# Designing a minibinder against an RNA 2',3'-cyclic phosphodiesterase

The surface this binder covers is a stretch of strands and adjoining loops on the RNA 2',3'-cyclic phosphodiesterase of Fervidicoccus fontis, where charged side chains mingle with hydrophobic ones. All structures and binding effects here are inferred by computation, not observed.

Target sequence: MAIEVNDPNVVSKIINIEEQMLSLKVPMKVVEKENLHITLAFIGEISEDTLQDAIEAIKEIEHTKIKAKLKGIGAFPNSNSPRVVWIGVDDKASISIMELYKKVSSSLVAHKVPFEREKDFTPHLTIARIKGRENIKRLASFINEFSSIEIGEVVFDKLKLKKSTLTPKGPIYDDILSKDLREG

Starting binder, 93 residues: MTLFDRVVRRLFGRDRVIRRRGRRYDFAVARRDGLFVVLRHRYDDPDSPVRIYPLDSFDALFDAFMSDDHPRYVGDFSDDDIDFFRDAFEELQ

Here is the predicted structure of the unmutated complex.
Amino acid sequence: MAIEVNDPNVVSKIINIEEQMLSLKVPMKVVEKENLHITLAFIGEISEDTLQDAIEAIKEIEHTKIKAKLKGIGAFPNSNSPRVVWIGVDDKASISIMELYKKVSSSLVAHKVPFEREKDFTPHLTIARIKGRENIKRLASFINEFSSIEIGEVVFDKLKLKKSTLTPKGPIYDDILSKDLREG
Amino acid sequence: MTLFDRVVRRLFGRDRVIRRRGRRYDFAVARRDGLFVVLRHRYDDPDSPVRIYPLDSFDALFDAFMSDDHPRYVGDFSDDDIDFFRDAFEELQ
């Protein structure tokens, strides 16, 4: 389950950051503009019956739209050994996304939908995944330089359930259900 | 003989197979019918199934194994695992 970033001006700034990272010549895969999102729950491989339970779980979730300032570049596990590069959110938005995460988690548990649970959930927008260690110090320096960059504001207005299917070319994703969040 | 060893023999038989034990998984890869067929098995859970990934490229493997936005998957598919698979796919070309 995820909330997506769709604002054209913010998306354009994120793509510019990804192009700057690509110029560092570090082996990486950047996230396509159509796939920019914050993941709230990863459900994994599921049966058709479990998919119906997930659909019912998402329908029950009630939350207002979340206004967020996207800011700061970080990495997992850390900026000196980056494997996943991400953009953060402001503290107020982080609290609101955490509330939505807890509602999503509670609804999935109530509907007996297994998912990957995260004790220390931190809202983040993944922008690149690192494929190798060539020139990695250049990326570490980049992340540290932009650790406080302000990207812009977005409004998260939809909660989405997506399905992945593995093909020889990799996973493909289909939208199953999109639930509108309410006006604040 | 482990479940993983049996599956490797059943699927790949006399094919050249390149194997690795990572942090939580046994891996095997062979070239079959124009595809890279990758096996993955969580060896610390004897009841876990052997997963089969028929893929056409290393990029497809990377997308399959790194497709989750869950931050803990970084540890389960390490830098050394990535290097292993890059080298294995190149060798099996």

Each step makes one or more swaps in the working design, the best binder so far, and is compared with it. Target residues are labelled as such; all others are the binder's.

## 1. F77D

F77D is predicted to bind more loosely, and is dropped. Loop residue F77 hydrogen-bonds to target R83 through its backbone, and the variant has no reliable pose. Aspartate could make the same bond, so the ring may be supporting the loop.

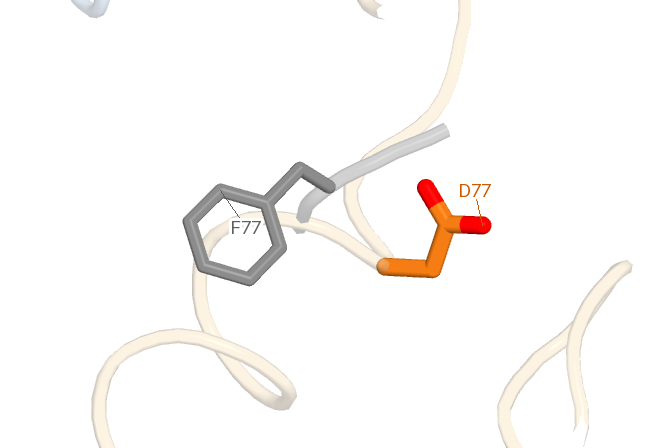
F77D laid onto the earlier pose, with the old side chain gray and the new one orange; target residues, blue elsewhere, are too distant to draw. Here and below, any dashes link polar atoms that lie close in one sampled model; a bond that most other predictions lack is treated as absent in the text.

## 2. D69L/V74A

D69L/V74A appears to leave predicted binding about the same, and is not kept. Leucine loses the D69 loop's hydrogen bonds to target H37, T39 and H124 and its salt bridge to target R129. In helix 3, A74 stops packing against target R83 but retains the backbone bond. The contacts do not explain why these losses cost so little.

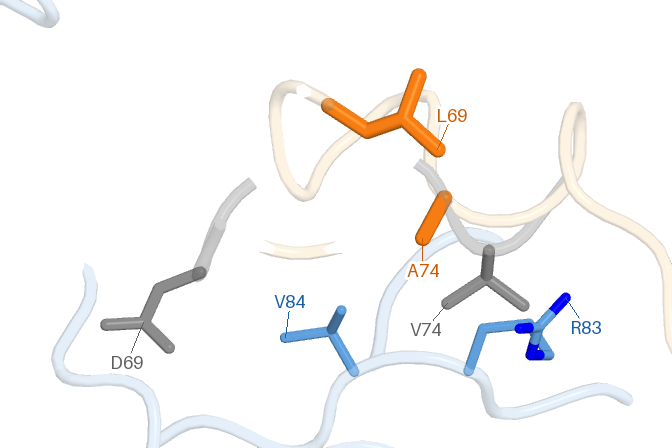
D69L/V74A near target R83 and V84, with the old binder laid onto the new pose.

## 3. D83V

On this prediction, D83V makes binding stronger, and it enters the working design. Position 83, in helix 4, gives up a salt bridge to target R133, and valine finds no lasting partner. The contacts leave the gain unexplained.

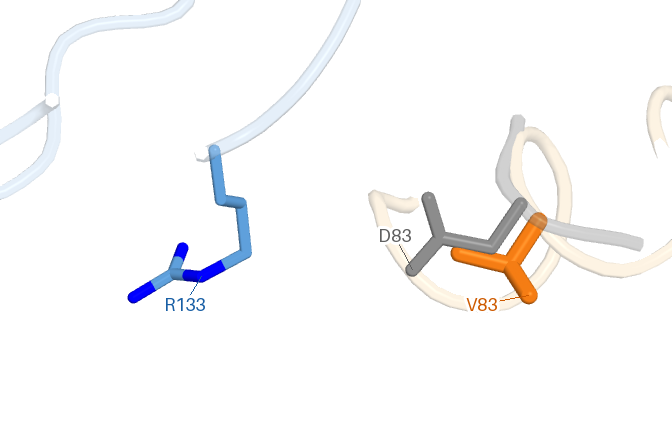
D83V beside target R133.

## 4. D56E/F62W

Our calculations indicate that D56E/F62W strongly disfavors the complex, so both swaps are dropped. Loop residue E56 retains the backbone bond to target P168 but loses the salt bridge to target K169. In helix 2, F62 lies against target R129, I130 and K131; the larger tryptophan instead meets target R83 and hydrogen-bonds to the target I130 backbone. Either swap could be responsible.

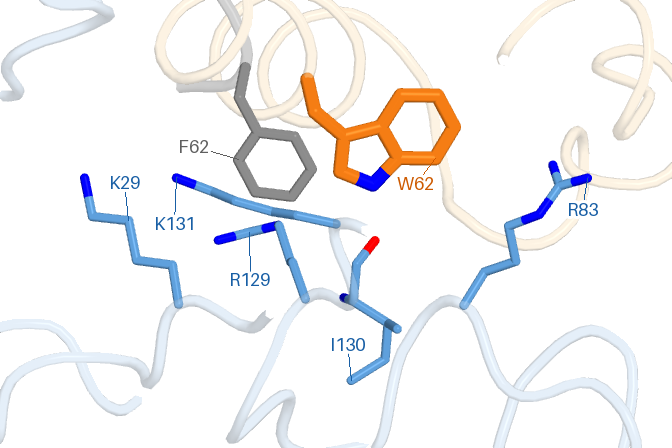
F62W among target K29, R83, R129, I130 and K131.

## 5. T2S/P71K/D79M

T2S/P71K/D79M is predicted to bind more tightly, and all three swaps carry forward. Neither S2 nor K71 holds a steady contact. In helix 4, D79 forms salt bridges with target R83 and R133, whereas methionine packs against both, plus target I130 and G132. A flexible nonpolar chain may suit the arginines' hydrocarbon stems, but the pose also shifts and no swap is isolated.

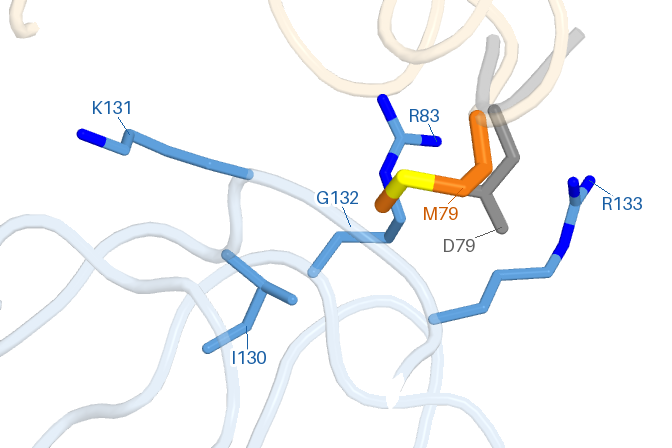
D79M with target R83, I130, K131, G132 and R133.

## 6. F58Q/D63Y

F58Q/D63Y appears to impair predicted binding, and is discarded. Both positions lie in helix 2. F58 only grazes target K131, and glutamine has no stable contact. Y63 rests on target G170 and P171 but cannot replace the aspartate's salt bridge to target K29, one possible cost.

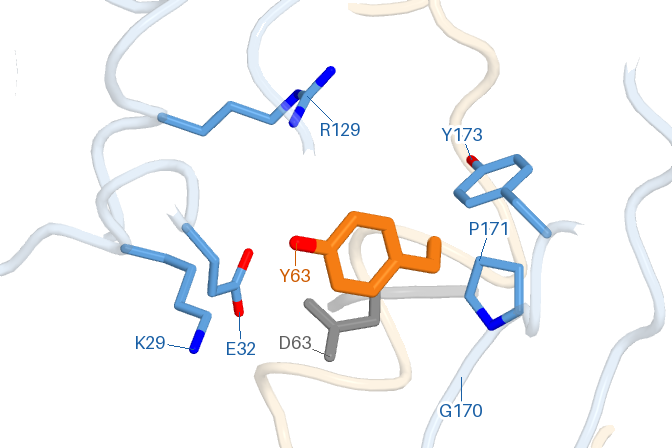
D63Y near target K29, G170, P171 and Y173.

## 7. L55I/D68E/D80N

On this prediction, L55I/D68E/D80N makes binding much weaker, and is rejected. In the working design, L55 on strand 4 brushes target T167 and P168. Loop residue D68 hydrogen-bonds to target H37 and T39 and pairs with target R129, while D80 in helix 4 pairs with target R133. Lengthening one acid or neutralizing the other could disturb these links, but the variant has no dependable pose to examine.

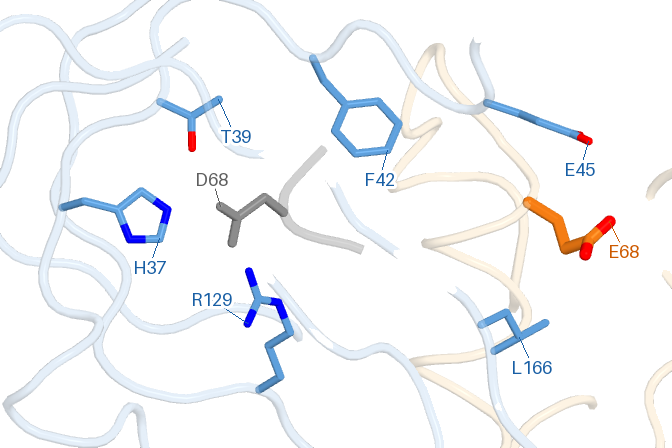
D68E laid onto the earlier pose, near target H37, T39, F42 and R129.

## 8. Y53F/Y73H

Our calculations indicate that Y53F/Y73H is roughly neutral, so the working design stands. On strand 4, F53 packs against target L166 as tyrosine does, suggesting that the hydroxyl is dispensable. In helix 3, histidine loses Y73's contacts with target R83, V84 and I130. New contacts from D69 to target V84 and T126 may compensate.

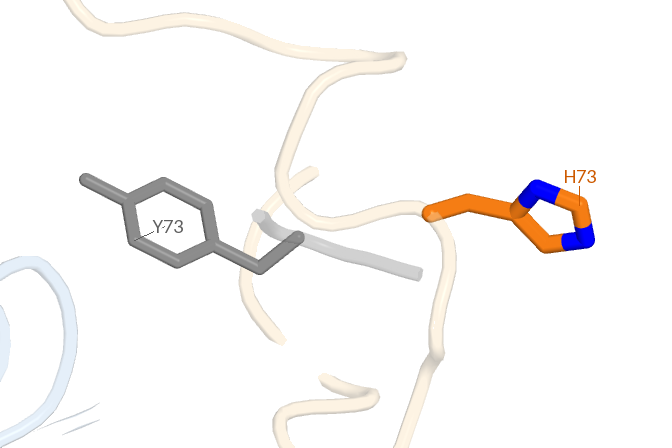
Y73H with the old binder laid onto the new pose and no target residue close enough to draw.

## 9. V74W

V74W is predicted to bind far more loosely, and is dropped. V74 packs against target P77, and the variant has no convincing pose. Since alanine is tolerated in step 2's pair, the likely trouble is too much bulk.

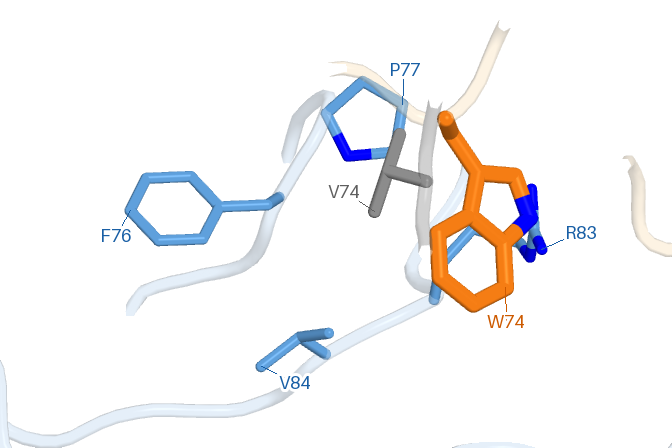
V74W laid onto the earlier pose, by target F76, P77, R83 and V84.

## 10. V83D

V83D appears to improve predicted binding, and is kept, reversing step 3. Valine hardly reaches target R133; aspartate restores the salt bridge. D69 also moves away from the like charges of target E116 and E118 and pairs with target R129. The preference at position 83 seems to depend on context, perhaps because step 5 removes a neighboring acid and shifts the pose.

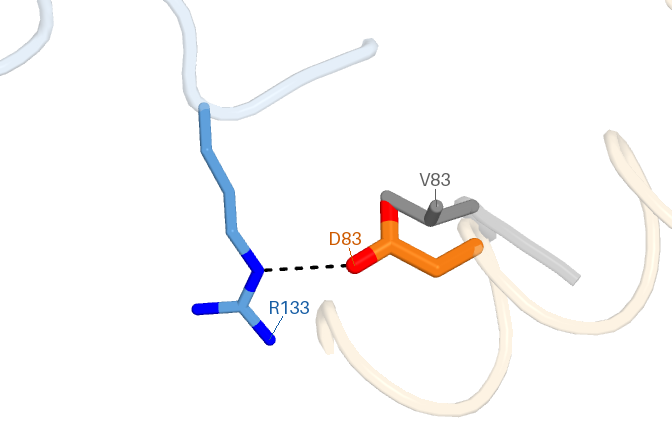
V83D beside target R133.

## 11. F62Q

On this prediction, F62Q makes binding much weaker, so F62 stays. Of the ring's three partners, target R129, I130 and K131, glutamine retains only the last. M66 also loses its backbone bond to target R129. A flat hydrophobic face of phenylalanine's size seems to fit here, consistent with step 4.

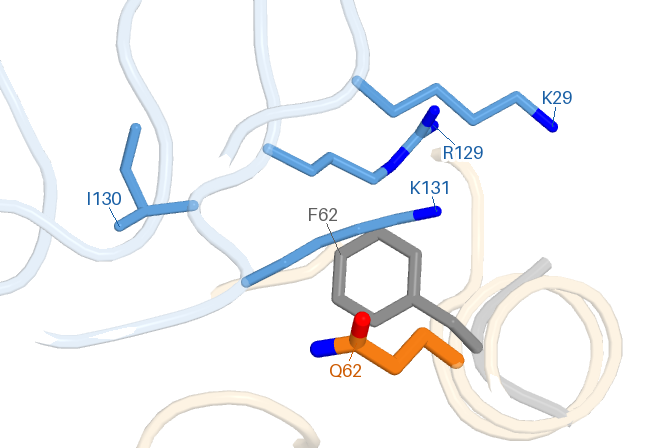
F62Q among target K29, R129, I130 and K131.

## 12. Y53R

Our calculations indicate that Y53R strongly disfavors the complex, and it is set aside. Arginine still packs against target L166, but elsewhere F62 loses target I130 and M66 loses its bond to target R129. An uncharged ring, tyrosine or phenylalanine, may seat this strand better against the leucine.

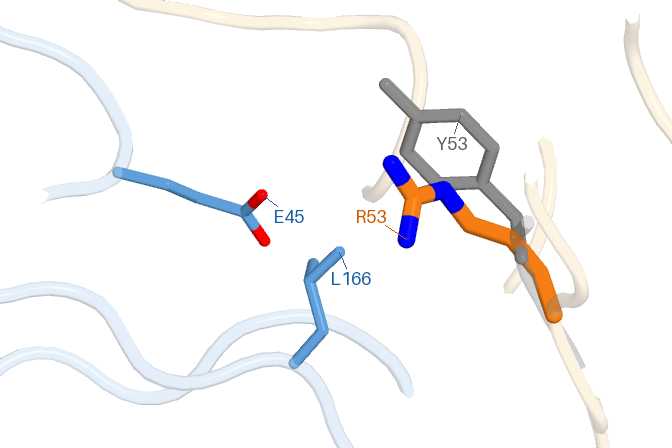
Y53R near target E45 and L166.

## 13. F77V

F77V is predicted to bind far more loosely, and is dropped. The backbone bond to target R83 survives, yet D68 leaves target F42 and D69 leaves target V84 and T126. As in step 1, the ring may be shaping the binder so that other residues reach their partners.

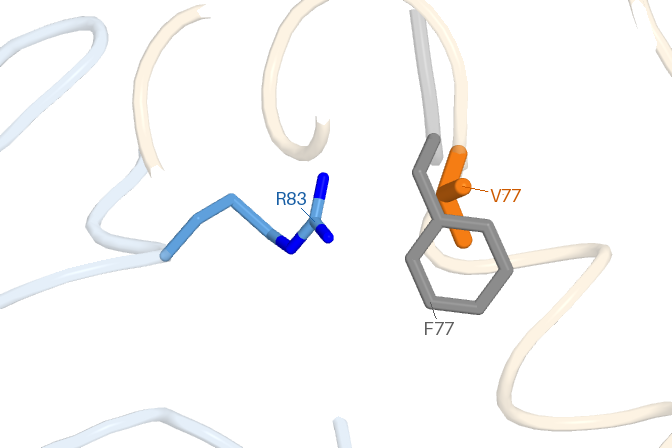
F77V beside target R83.

## 14. F58D

F58D appears to impair predicted binding severely, and is discarded. Aspartate loses a marginal touch on target K131, too little to explain the drop directly. Nearby F62 and M66 also lose contacts. F58 may anchor helix 2 within the binder, which would also fit the glutamine result in step 6.

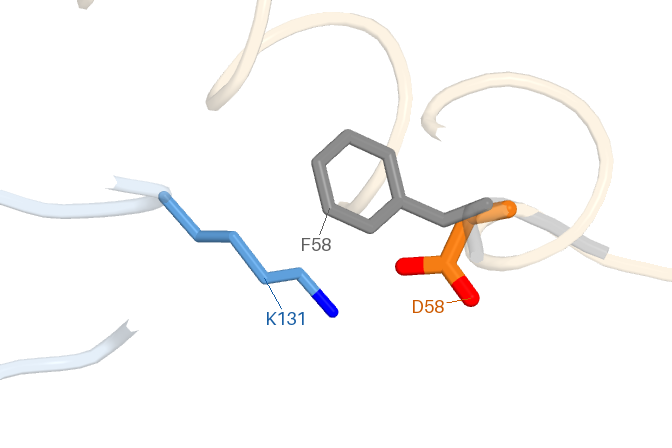
F58D near target K131.

## 15. P54I/D56G/D83A

On this prediction, P54I/D56G/D83A makes binding much weaker, and none is kept. On strand 4, I54 skims target T167 and P168, as proline does. G56 retains the backbone bond to target P168 but loses its packing and the salt bridge to target K169. A83 loses the bridge to target R133. The missing charge pairs are plausible causes, though their shares are unknown.

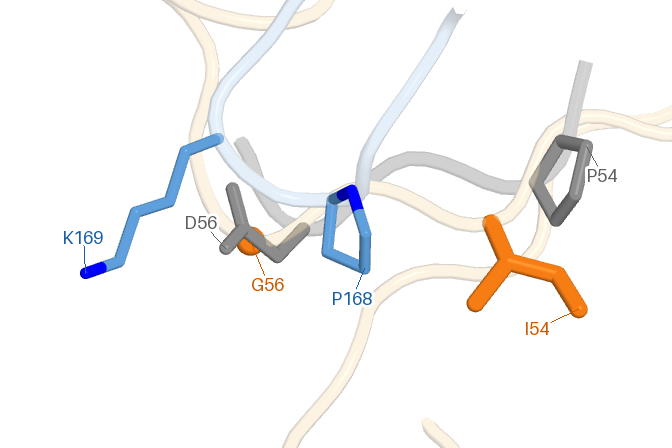
D56G and P54I by target P168 and K169.

## 16. L55M/H70S

Our calculations indicate that L55M/H70S favors the complex, and both swaps join the working design. Like leucine, M55 makes only glancing contact with target T167 and P168. Loop residue H70 packs against target E118, whereas serine hydrogen-bonds to it, and R72 gains packing against target E116. A small donor may suit this acidic patch, although the methionine could also contribute.

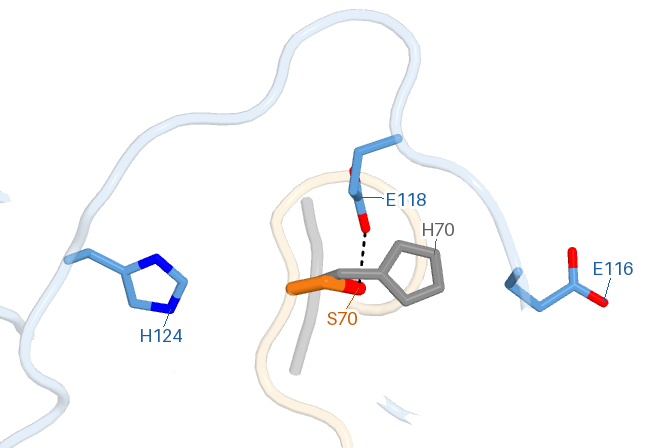
H70S with target E116, E118 and H124.

## 17. P54I/K71Y

P54I/K71Y is predicted to bind more loosely, and is dropped. I54 again just skims the target. In helix 3, K71 by now packs against target F76, and tyrosine adds target P77, so the contacts do not explain the loss. Proline may help shape strand 4, but it is never replaced alone.

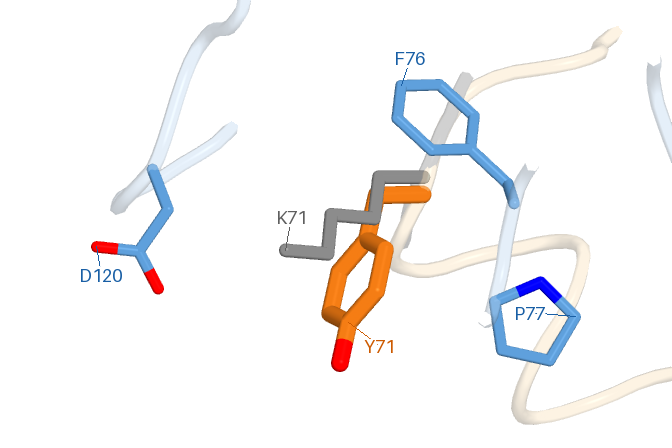
K71Y near target F76, P77 and D120.

## What this target wants

The best design is that of step 16, carrying T2S/L55M/H70S/P71K/D79M. It has a confidently modelled interface and is predicted to bind far better than the start.

Final binder: MSLFDRVVRRLFGRDRVIRRRGRRYDFAVARRDGLFVVLRHRYDDPDSPVRIYPMDSFDALFDAFMSDDSKRYVGDFSMDDIDFFRDAFEELQ

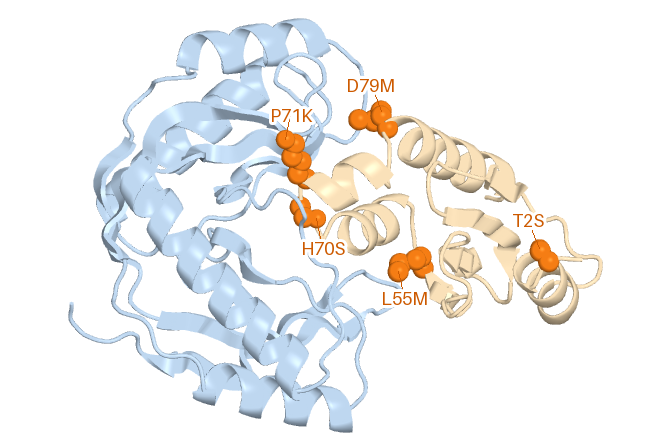
The final complex, target pale blue and binder pale orange, with side chains that differ from the start as orange spheres.

The predictions favor phenylalanine at 62 against target R129, I130 and K131, an aromatic ring at 53 against target L166, and a compact residue at 74 near target R83. They also favor F58 and F77, probably as supports for the binder's own shape.

Around these, the favored design pairs aspartates with the target's basic residues: D56 with target K169, D63 with target K29, and D80 and D83 with target R133. Methionine at 79 along the target's arginines and serine at 70 facing target E118 both arrive in favorable combinations, without individual proof.

The predictions argue against polar replacements at 58 and 62, arginine at 53, great bulk at 74 and removing the ring at 77. Salt bridges need judging in context: the one from D69 can be lost in a neutral pair of swaps, and D83 is favored only after the surrounding interface changes.